# Editing a nanobody against a YlxQ family RNA-binding protein

The target was a YlxQ family RNA-binding protein from Alkalicoccus.

Target sequence: MNSKQKSLIGLMLRAGALIMGEELAVKAIQTKKAKAVIISKDASENTLKKISDKCNYYKVPLIQTGDRYEIGEALGKEARVVLALTDKGFAEAFMKHEVKSAE

Starting nanobody, numbered sequentially along the chain: EVQLVESGGGLVQPGGSLRLSCAASGVDTDFSAMGWFRQAPGKGREFVATHLRGSFLDRTNYADSVKGRFTISRDNAGNSVYLQMNSLRAEDTAVYYCLFRPLLLPSPSEKYRYWGQGTQVTVSS

Modelled complex:
């Protein structure tokens, strides 16, 4: 997860455009509120499968990046595994930096 | 199995034009990015252009150094991407790599990025 992506999720949190937590993210996916989902690389296999299945079914982009502590630090919070991005413009900006990265 | 086949590189004079092509096979092209990166001798691989395909993600993005000179396009099926390069300069000399980036990842074992073999673009008098 690069520095621009870390700054973006911090902005999303302050703008109220970020849902944190597995169960709330699933609900956001199902209700079409989630425009993209971020999941940490250290998520459990059960969590990853559950989130992946929902994202595939509802056609929501899923990005696996960072670890739970890196994500939490970028938000000024404790460890976070799953985030739902609820603003189209912010999700687009995050994806722009993802596809512009060689790694 | 994902395969990317690049073509269209070559030698061209400054101010000239080239058109690069990349065909992807073995992919679901809905909800994906395709695009181009380049690597000059002794430098890292740098972003050139991408085409995002998805409902709200249908967008093109360009590096500042190529805006107004390069145009990325993607066929209707979404499995081929093209880079029209106009007003070429010596600093555009590089190996150009095609990128395929899936946006729906049902398994952690799947790759996040697939790269082509590269095609050489040389801009010289």
């Amino acid at each position: 997860m690069n520095s621009k992506q870390k700054s973006l999720i911090g902005l999303m949190l302050r703008a109220g455009a970020l849902i944190m937590g597995e169960e709330l993210a699933v609900k956001a996916i199902q209700t079409k509120k989630a425009k993209a989902v971020i999941i940490s690389k250290d998520a459990s296999e059960n969590t990853l499968k559950k989130i992946s299945d929902k994202c595939n079914y509802y056609k929501v982009p899923l990005i696996q990046t960072g670890d739970r502590y890196e994500i939490g630090e970028a938000l000024g919070k404790e460890a976070r595994v799953v985030l739902a991005l609820t603003d189209k413009g912010f999700a687009e900006a995050f994806m722009k930096h993802e596809v512009k990265s060689a790694e | 199995e994902v395969q990317l086949v690049e073509s269209g590189g070559g030698l061209v004079q400054p101010g000239g034009s080239l058109r690069l092509s990349c065909a992807a096979s073995g992919v679901d092209t809905d909800f994906s990015a395709m695009g181009w990166f380049r690597q000059a001798p002794g430098k890292g691989r740098e972003f050139v252009a991408t085409h995002l395909r998805g409902s709200f993600l249908d967008r093109t993005n360009y590096a500042d150094s190529v805006k107004g000179r390069f145009t990325i396009s993607r066929d209707n099926a979404g499995n081929s991407v093209y880079l029209q390069m106009n007003s070429l300069r010596a600093e555009d000399t590089a190996v150009y790599y095609c990128l395929f980036r899936p946006l729906l990842l049902p398994s952690p074992s799947e790759k996040y990025r697939y790269w082509g073999q590269g095609t050489q673009v040389t801009v010289s008098s």

All structures here were predicted, and every outcome reflects a computed assessment of the interface rather than a measurement.

Step 1. L103R replaced a CDR3 leucine whose backbone hydrogen-bonded to the backbone of target Leu62, in a strand. The edit was predicted to impair binding severely, and the nanobody could no longer be placed reliably. Arginine can make the same backbone bond, so the trouble probably lay in fitting a long, charged side chain beside the target's nonpolar Pro61 and Met95.

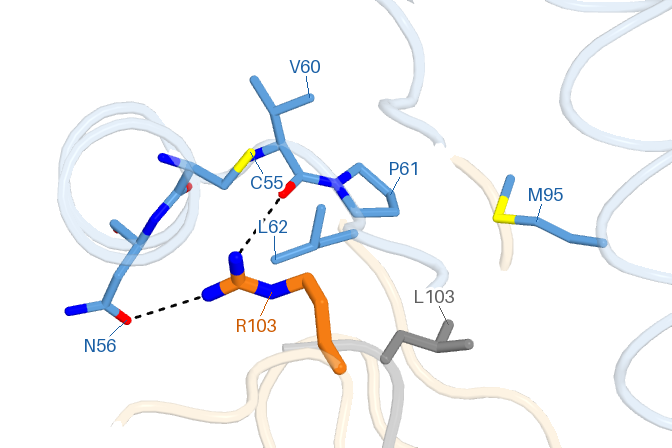
L103R near target Pro61, Leu62 and Met95, with the old side chain gray, the new one orange and target residues blue. Throughout, dashed lines are the polar contacts of just the one model drawn; the text counts only contacts that most of the models share.

Step 2. Y112H changed a CDR3 tyrosine that lay against target Gln64 and hydrogen-bonded to it. The variant scored above the parent and was carried forward. Histidine kept both interactions, and binder Leu103 gained contact with target Pro61. The smaller polar ring may have let the loop settle more closely.

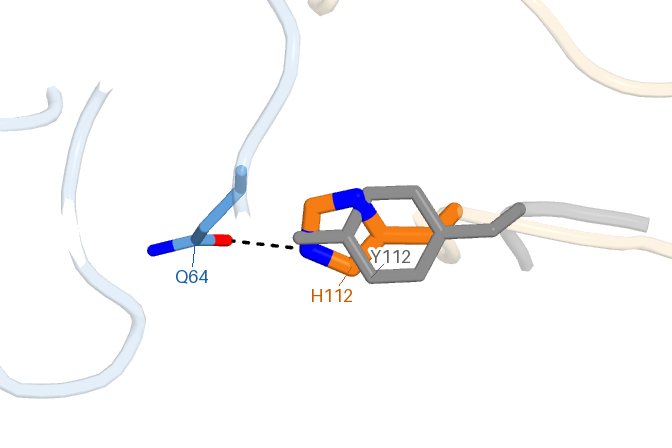
Y112H beside target Gln64.

Step 3. F31N exchanged a CDR1 phenylalanine that rested on Lys59, in a target loop. The prediction was essentially unchanged, and the parent stayed. Asparagine only grazed the lysine, which suggested that the aromatic ring had been contributing little.

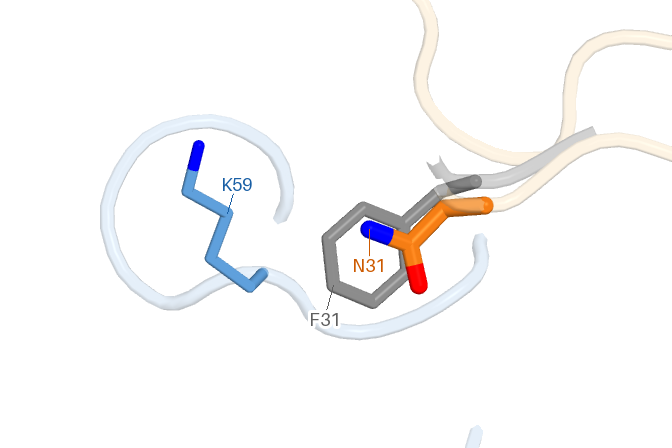
F31N beside target Lys59.

Step 4. L104P altered a CDR3 leucine that touched target Asn56 and Lys59. The calculation strongly disfavored it and found no dependable binding geometry. Proline restricts the backbone and lacks an amide hydrogen, so it may have distorted the stretch where neighboring binder Leu103 paired with the target strand.

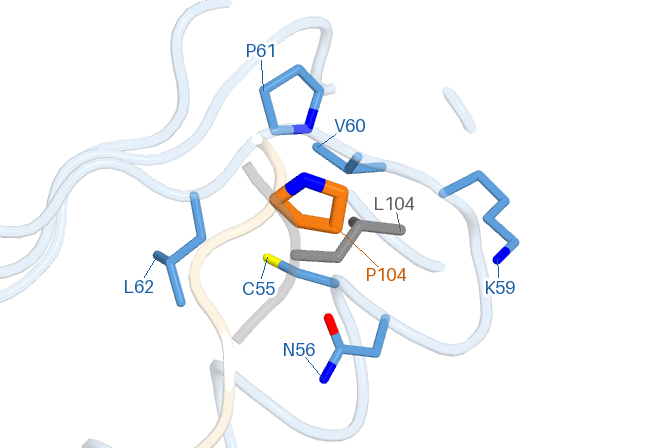
L104P near target Asn56, Lys59 and Leu62.

Step 5. L104A shortened that same leucine, which lay against target Asn56 and Lys59. It came out about level with the parent and was not kept. Alanine touched target Cys55 and Asn56, while contacts shifted elsewhere: target Val99, for instance, traded binder Ala33 for Leu52. Since a methyl group sufficed, proline had more likely disturbed the backbone than removed an essential side chain.

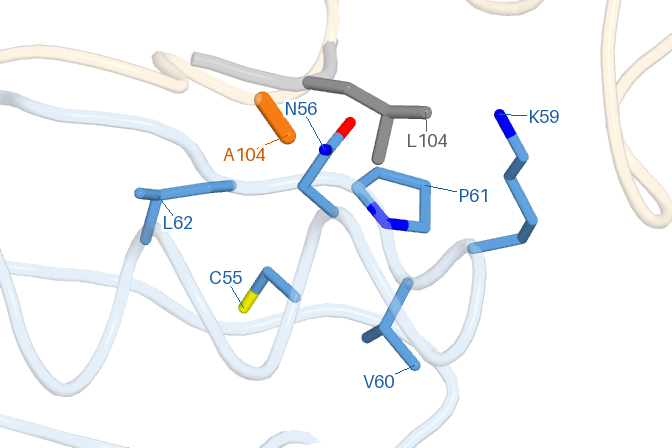
L104A near target Cys55, Asn56 and Lys59.

Step 6. R113T replaced a CDR3 arginine that formed a salt bridge with target Glu98, hydrogen-bonded to the backbone of Ser101 and Glu103, and touched Ala102 and Glu103. The variant scored far below the parent, with its position on the target left uncertain. A short, branched threonine presumably could not reach across to the end of the target's helix and the tail beyond.

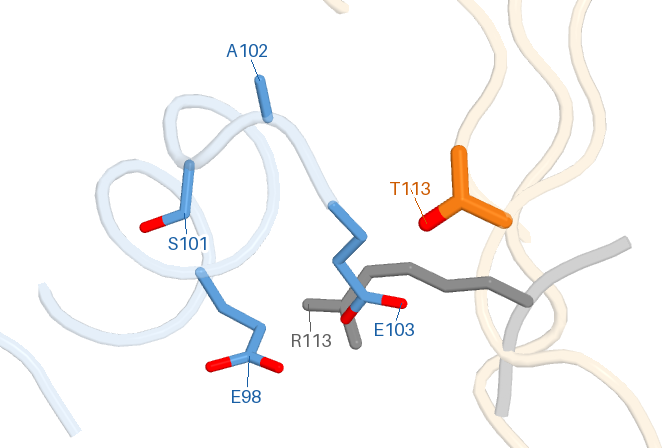
R113T near target Glu98, Ser101, Ala102 and Glu103.

Step 7. P108G removed a CDR3 proline ring that sat against Leu48, in a target helix. The calculation showed no real preference, so proline remained. Glycine made no lasting contact, although binder Ser107 gained a hydrogen bond to target Asp53. Either that bond compensated or the proline contact mattered little.

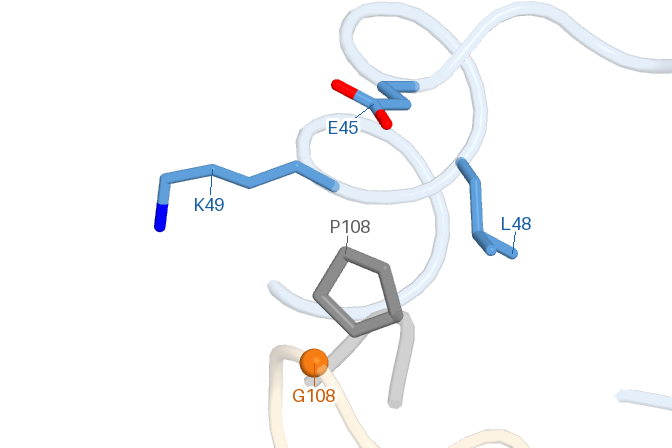
P108G near target Glu45, Leu48 and Lys49.

Step 8. F31L returned to the CDR1 phenylalanine lying on target Lys59. This edit was predicted to improve binding and joined Y112H in the parent. Leucine touched target Pro61 as well as Lys59, though binder Leu103 lost contact with target Met95. A compact, branched hydrocarbon probably fitted the proline ring and the lysine's carbon chain better than a flat ring did.

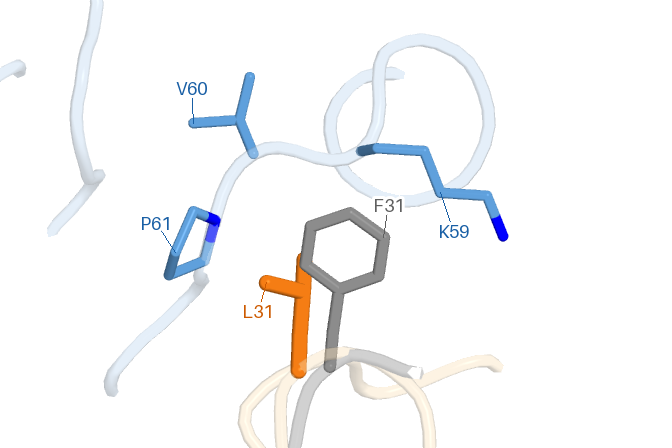
F31L beside target Lys59, Val60 and Pro61.

Step 9. R113K kept the positive charge of the arginine that paired with target Glu98 and bound the backbone from there into the tail. It came out behind in the prediction and was dropped. Lysine still hydrogen-bonded to the backbone of target Ser101 and Glu103, but lost its hold on Glu98 and Ala102. Charge alone seemed insufficient; a side chain able to engage Glu98 probably mattered more.

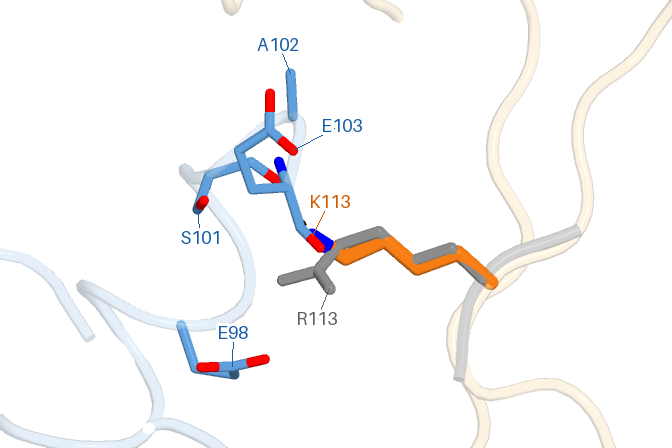
R113K near target Glu98, Ser101, Ala102 and Glu103.

Step 10. T50V+F56R+L105T+R113H changed CDR2 and CDR3 together. In the parent, Thr50 touched target Val99, Phe56 lay against target Lys35 and Lys88, Leu105 met target Leu62, and Arg113 held target Glu98 and the tail. The combination was heavily disfavored by the calculation, and no trustworthy complex emerged. Placing arginine between lysines and giving up the Glu98 salt bridge were both plausible costs, but no single edit could be blamed.

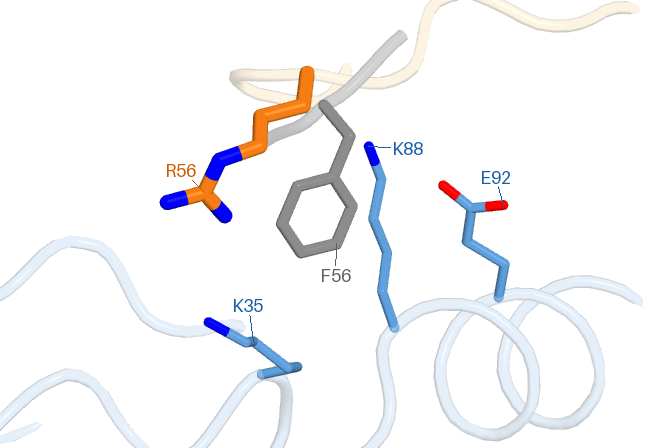
F56R near target Lys35, Lys88 and Glu92, with the variant laid onto the parent's pose.

Step 11. R113N put a short amide in place of the arginine that gripped target Glu98 and the tail. It scored below the parent and was set aside. Asparagine merely brushed target Ala102 and Glu103, which picked up contacts from binder Leu99 and Trp115, respectively, while binder Phe37 lost target Ser101. As with lysine, losing Glu98 was the likely cost. The contacts did not explain why asparagine fared less badly than threonine.

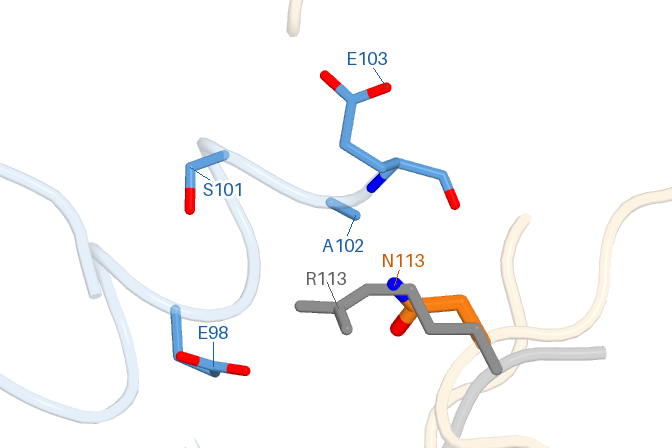
R113N near target Glu98, Ser101, Ala102 and Glu103.

Step 12. P108F enlarged the CDR3 proline that touched target Leu48. The variant scored much the same as the parent, which was retained. Phenylalanine leaned on target Lys49 instead. With glycine also tolerated, this position appeared to be a permissive edge of the interface.

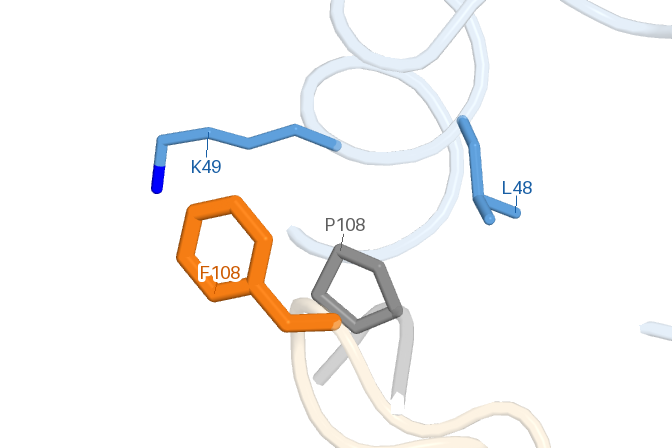
P108F beside target Leu48 and Lys49.

Step 13. L104P was applied to the parent that now included F31L, where Leu104 still touched target Asn56 and Lys59. Once again it was predicted to impair binding badly, leaving no credible placement, and was discarded. The better CDR1 contact evidently did not offset the suspected strain in the CDR3 backbone.

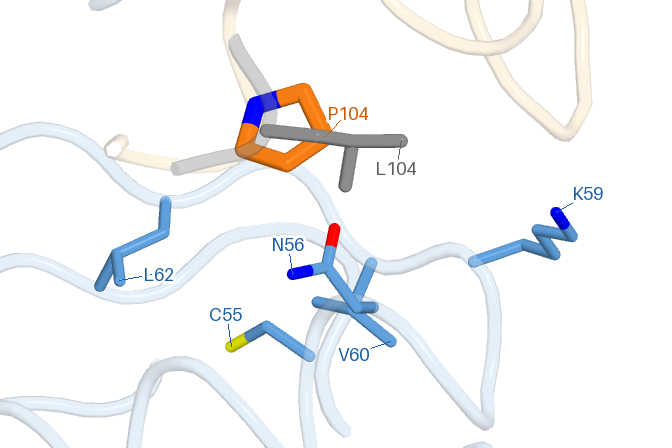
L104P near target Cys55, Asn56, Lys59 and Leu62.

Step 14. L31S replaced the CDR1 leucine that covered target Lys59 and Pro61. It came out far behind in the prediction, and leucine stayed. Serine had no persistent contact with the target; elsewhere, binder Leu57 gained target Met95 and binder Arg113 lost target Ala102. Serine was probably too small to cover the loop. Asparagine had matched phenylalanine earlier, however, so polarity alone did not explain so large a drop.

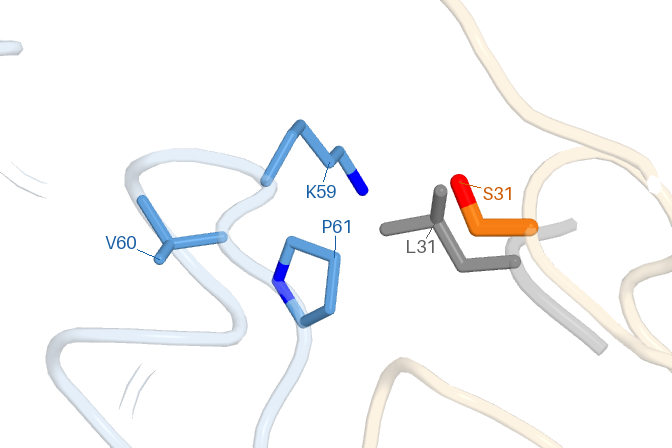
L31S near target Lys59, Val60 and Pro61.

Step 15. F56N+L103M+L104D+L105R changed the CDR2 phenylalanine lying against target Lys35 and Lys88, along with the CDR3 leucines that together met target Asn56, Lys59, Pro61 and Leu62. The set scored well below the parent and was not adopted. Met103 kept the backbone bond and the contact with target Pro61 and added Met95, but Asp104 retained only target Asn56, and Asn56 of the binder and Arg105 made only glancing contacts. Binder His112 also let go of target Gln64. Gains elsewhere, including a salt bridge from binder Asp30 to target Lys59, did not compensate. The loss of nonpolar surface was a likely cause, although the edits could not be separated.

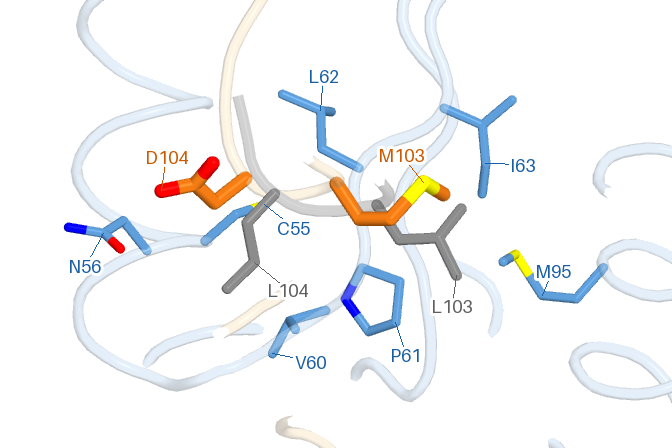
L103M+L104D near target Asn56, Pro61, Leu62 and Met95.

Step 16. G54V added a side chain to a CDR2 glycine that had no consistent contact with the target. The calculation favored it, and it became part of the parent. Valine touched target Pro61 and Met95, and binder Leu31 extended to target Val60. Filling the space over this hydrophobic patch apparently outweighed losing binder His112's hydrogen bond to target Gln64 and binder Arg113's contact with target Ala102.

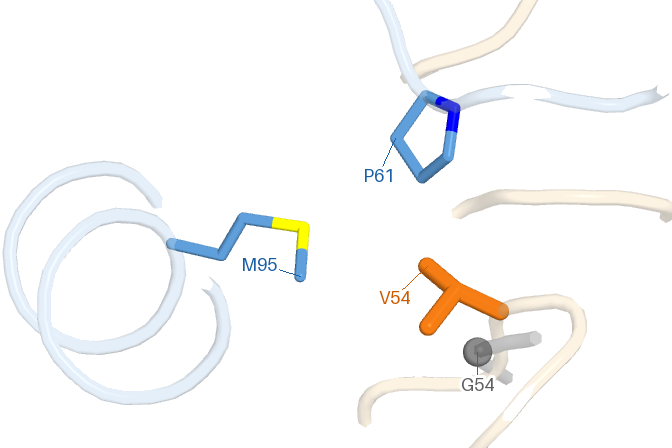
G54V beside target Pro61 and Met95.

Step 17. F56W+L105I+P106R+R113Y combined one CDR2 edit with three in CDR3. Phe56 had touched target Lys35, Lys88 and Met95, Leu105 and Pro106 had only skimmed target Ser52, and Arg113 had held target Glu98 and the tail. The combination came out ahead in the prediction and was kept. Trp56 preserved the old contacts, spread onto target Ala91 and Glu92, and hydrogen-bonded to the backbone of target Lys35. Ile105 met target Leu62 and made a backbone hydrogen bond to target Asn56, which Arg106 hardly reached. Tyr113 gave up the salt bridge and the bonds to the tail, but hydrogen-bonded to both the side chain and backbone of target Glu98 and touched Ala102. The broader indole and the continued hold on Glu98 may both have helped, though no edit was tested alone.

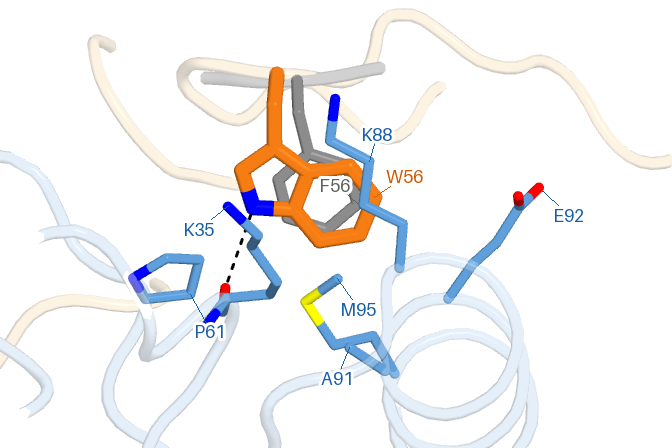
F56W among target Lys35, Lys88, Ala91, Glu92 and Met95.

The best design carried F31L+G54V+F56W+L105I+P106R+Y112H+R113Y. It scored far above the starting nanobody, and its interface was predicted with confidence.

Final sequence: EVQLVESGGGLVQPGGSLRLSCAASGVDTDLSAMGWFRQAPGKGREFVATHLRVSWLDRTNYADSVKGRFTISRDNAGNSVYLQMNSLRAEDTAVYYCLFRPLLIRSPSEKHYYWGQGTQVTVSS

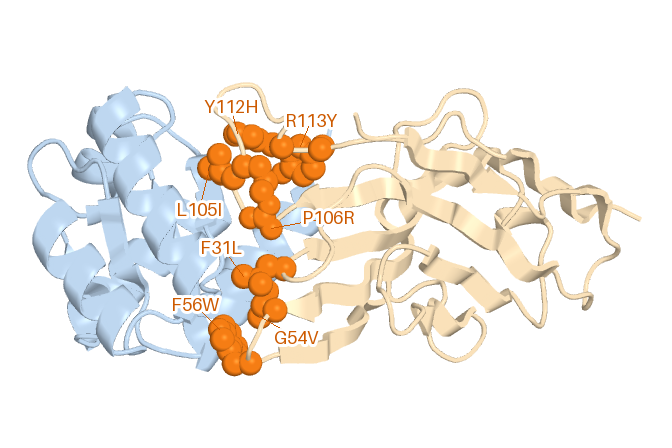
The final complex, with the target pale blue, the binder pale orange and the side chains that differ from the start as orange spheres.

Overall, the predictions favored nonpolar cover over the target's Lys59 to Pro61 loop and nearby Met95, supplied by leucine at binder position 31, valine at 54 and leucine at 103. They favored an undisturbed backbone pairing between binder 103 and target Leu62, with leucine or alanine next door at 104, and histidine over tyrosine at 112, facing target Gln64. At binder 113, the better designs had a long side chain that engaged target Glu98: arginine or, within a combination, tyrosine. That same combination supported a large aromatic at binder 56, between target Lys35 and the helix bearing Lys88, and a hydrophobic residue at 105 against target Leu62.

The modelled interface also included salt bridges from binder Asp30, Arg59 and Arg101 to target Lys59, Glu92 and Glu98, respectively, and framework contacts from Phe37, Phe47 and Trp115 to the end of the target chain, none of them tested by editing. Binder position 108 tolerated both small and large residues. The calculation argued against arginine at binder 103, proline at 104, serine at 31, and threonine, asparagine or lysine at 113.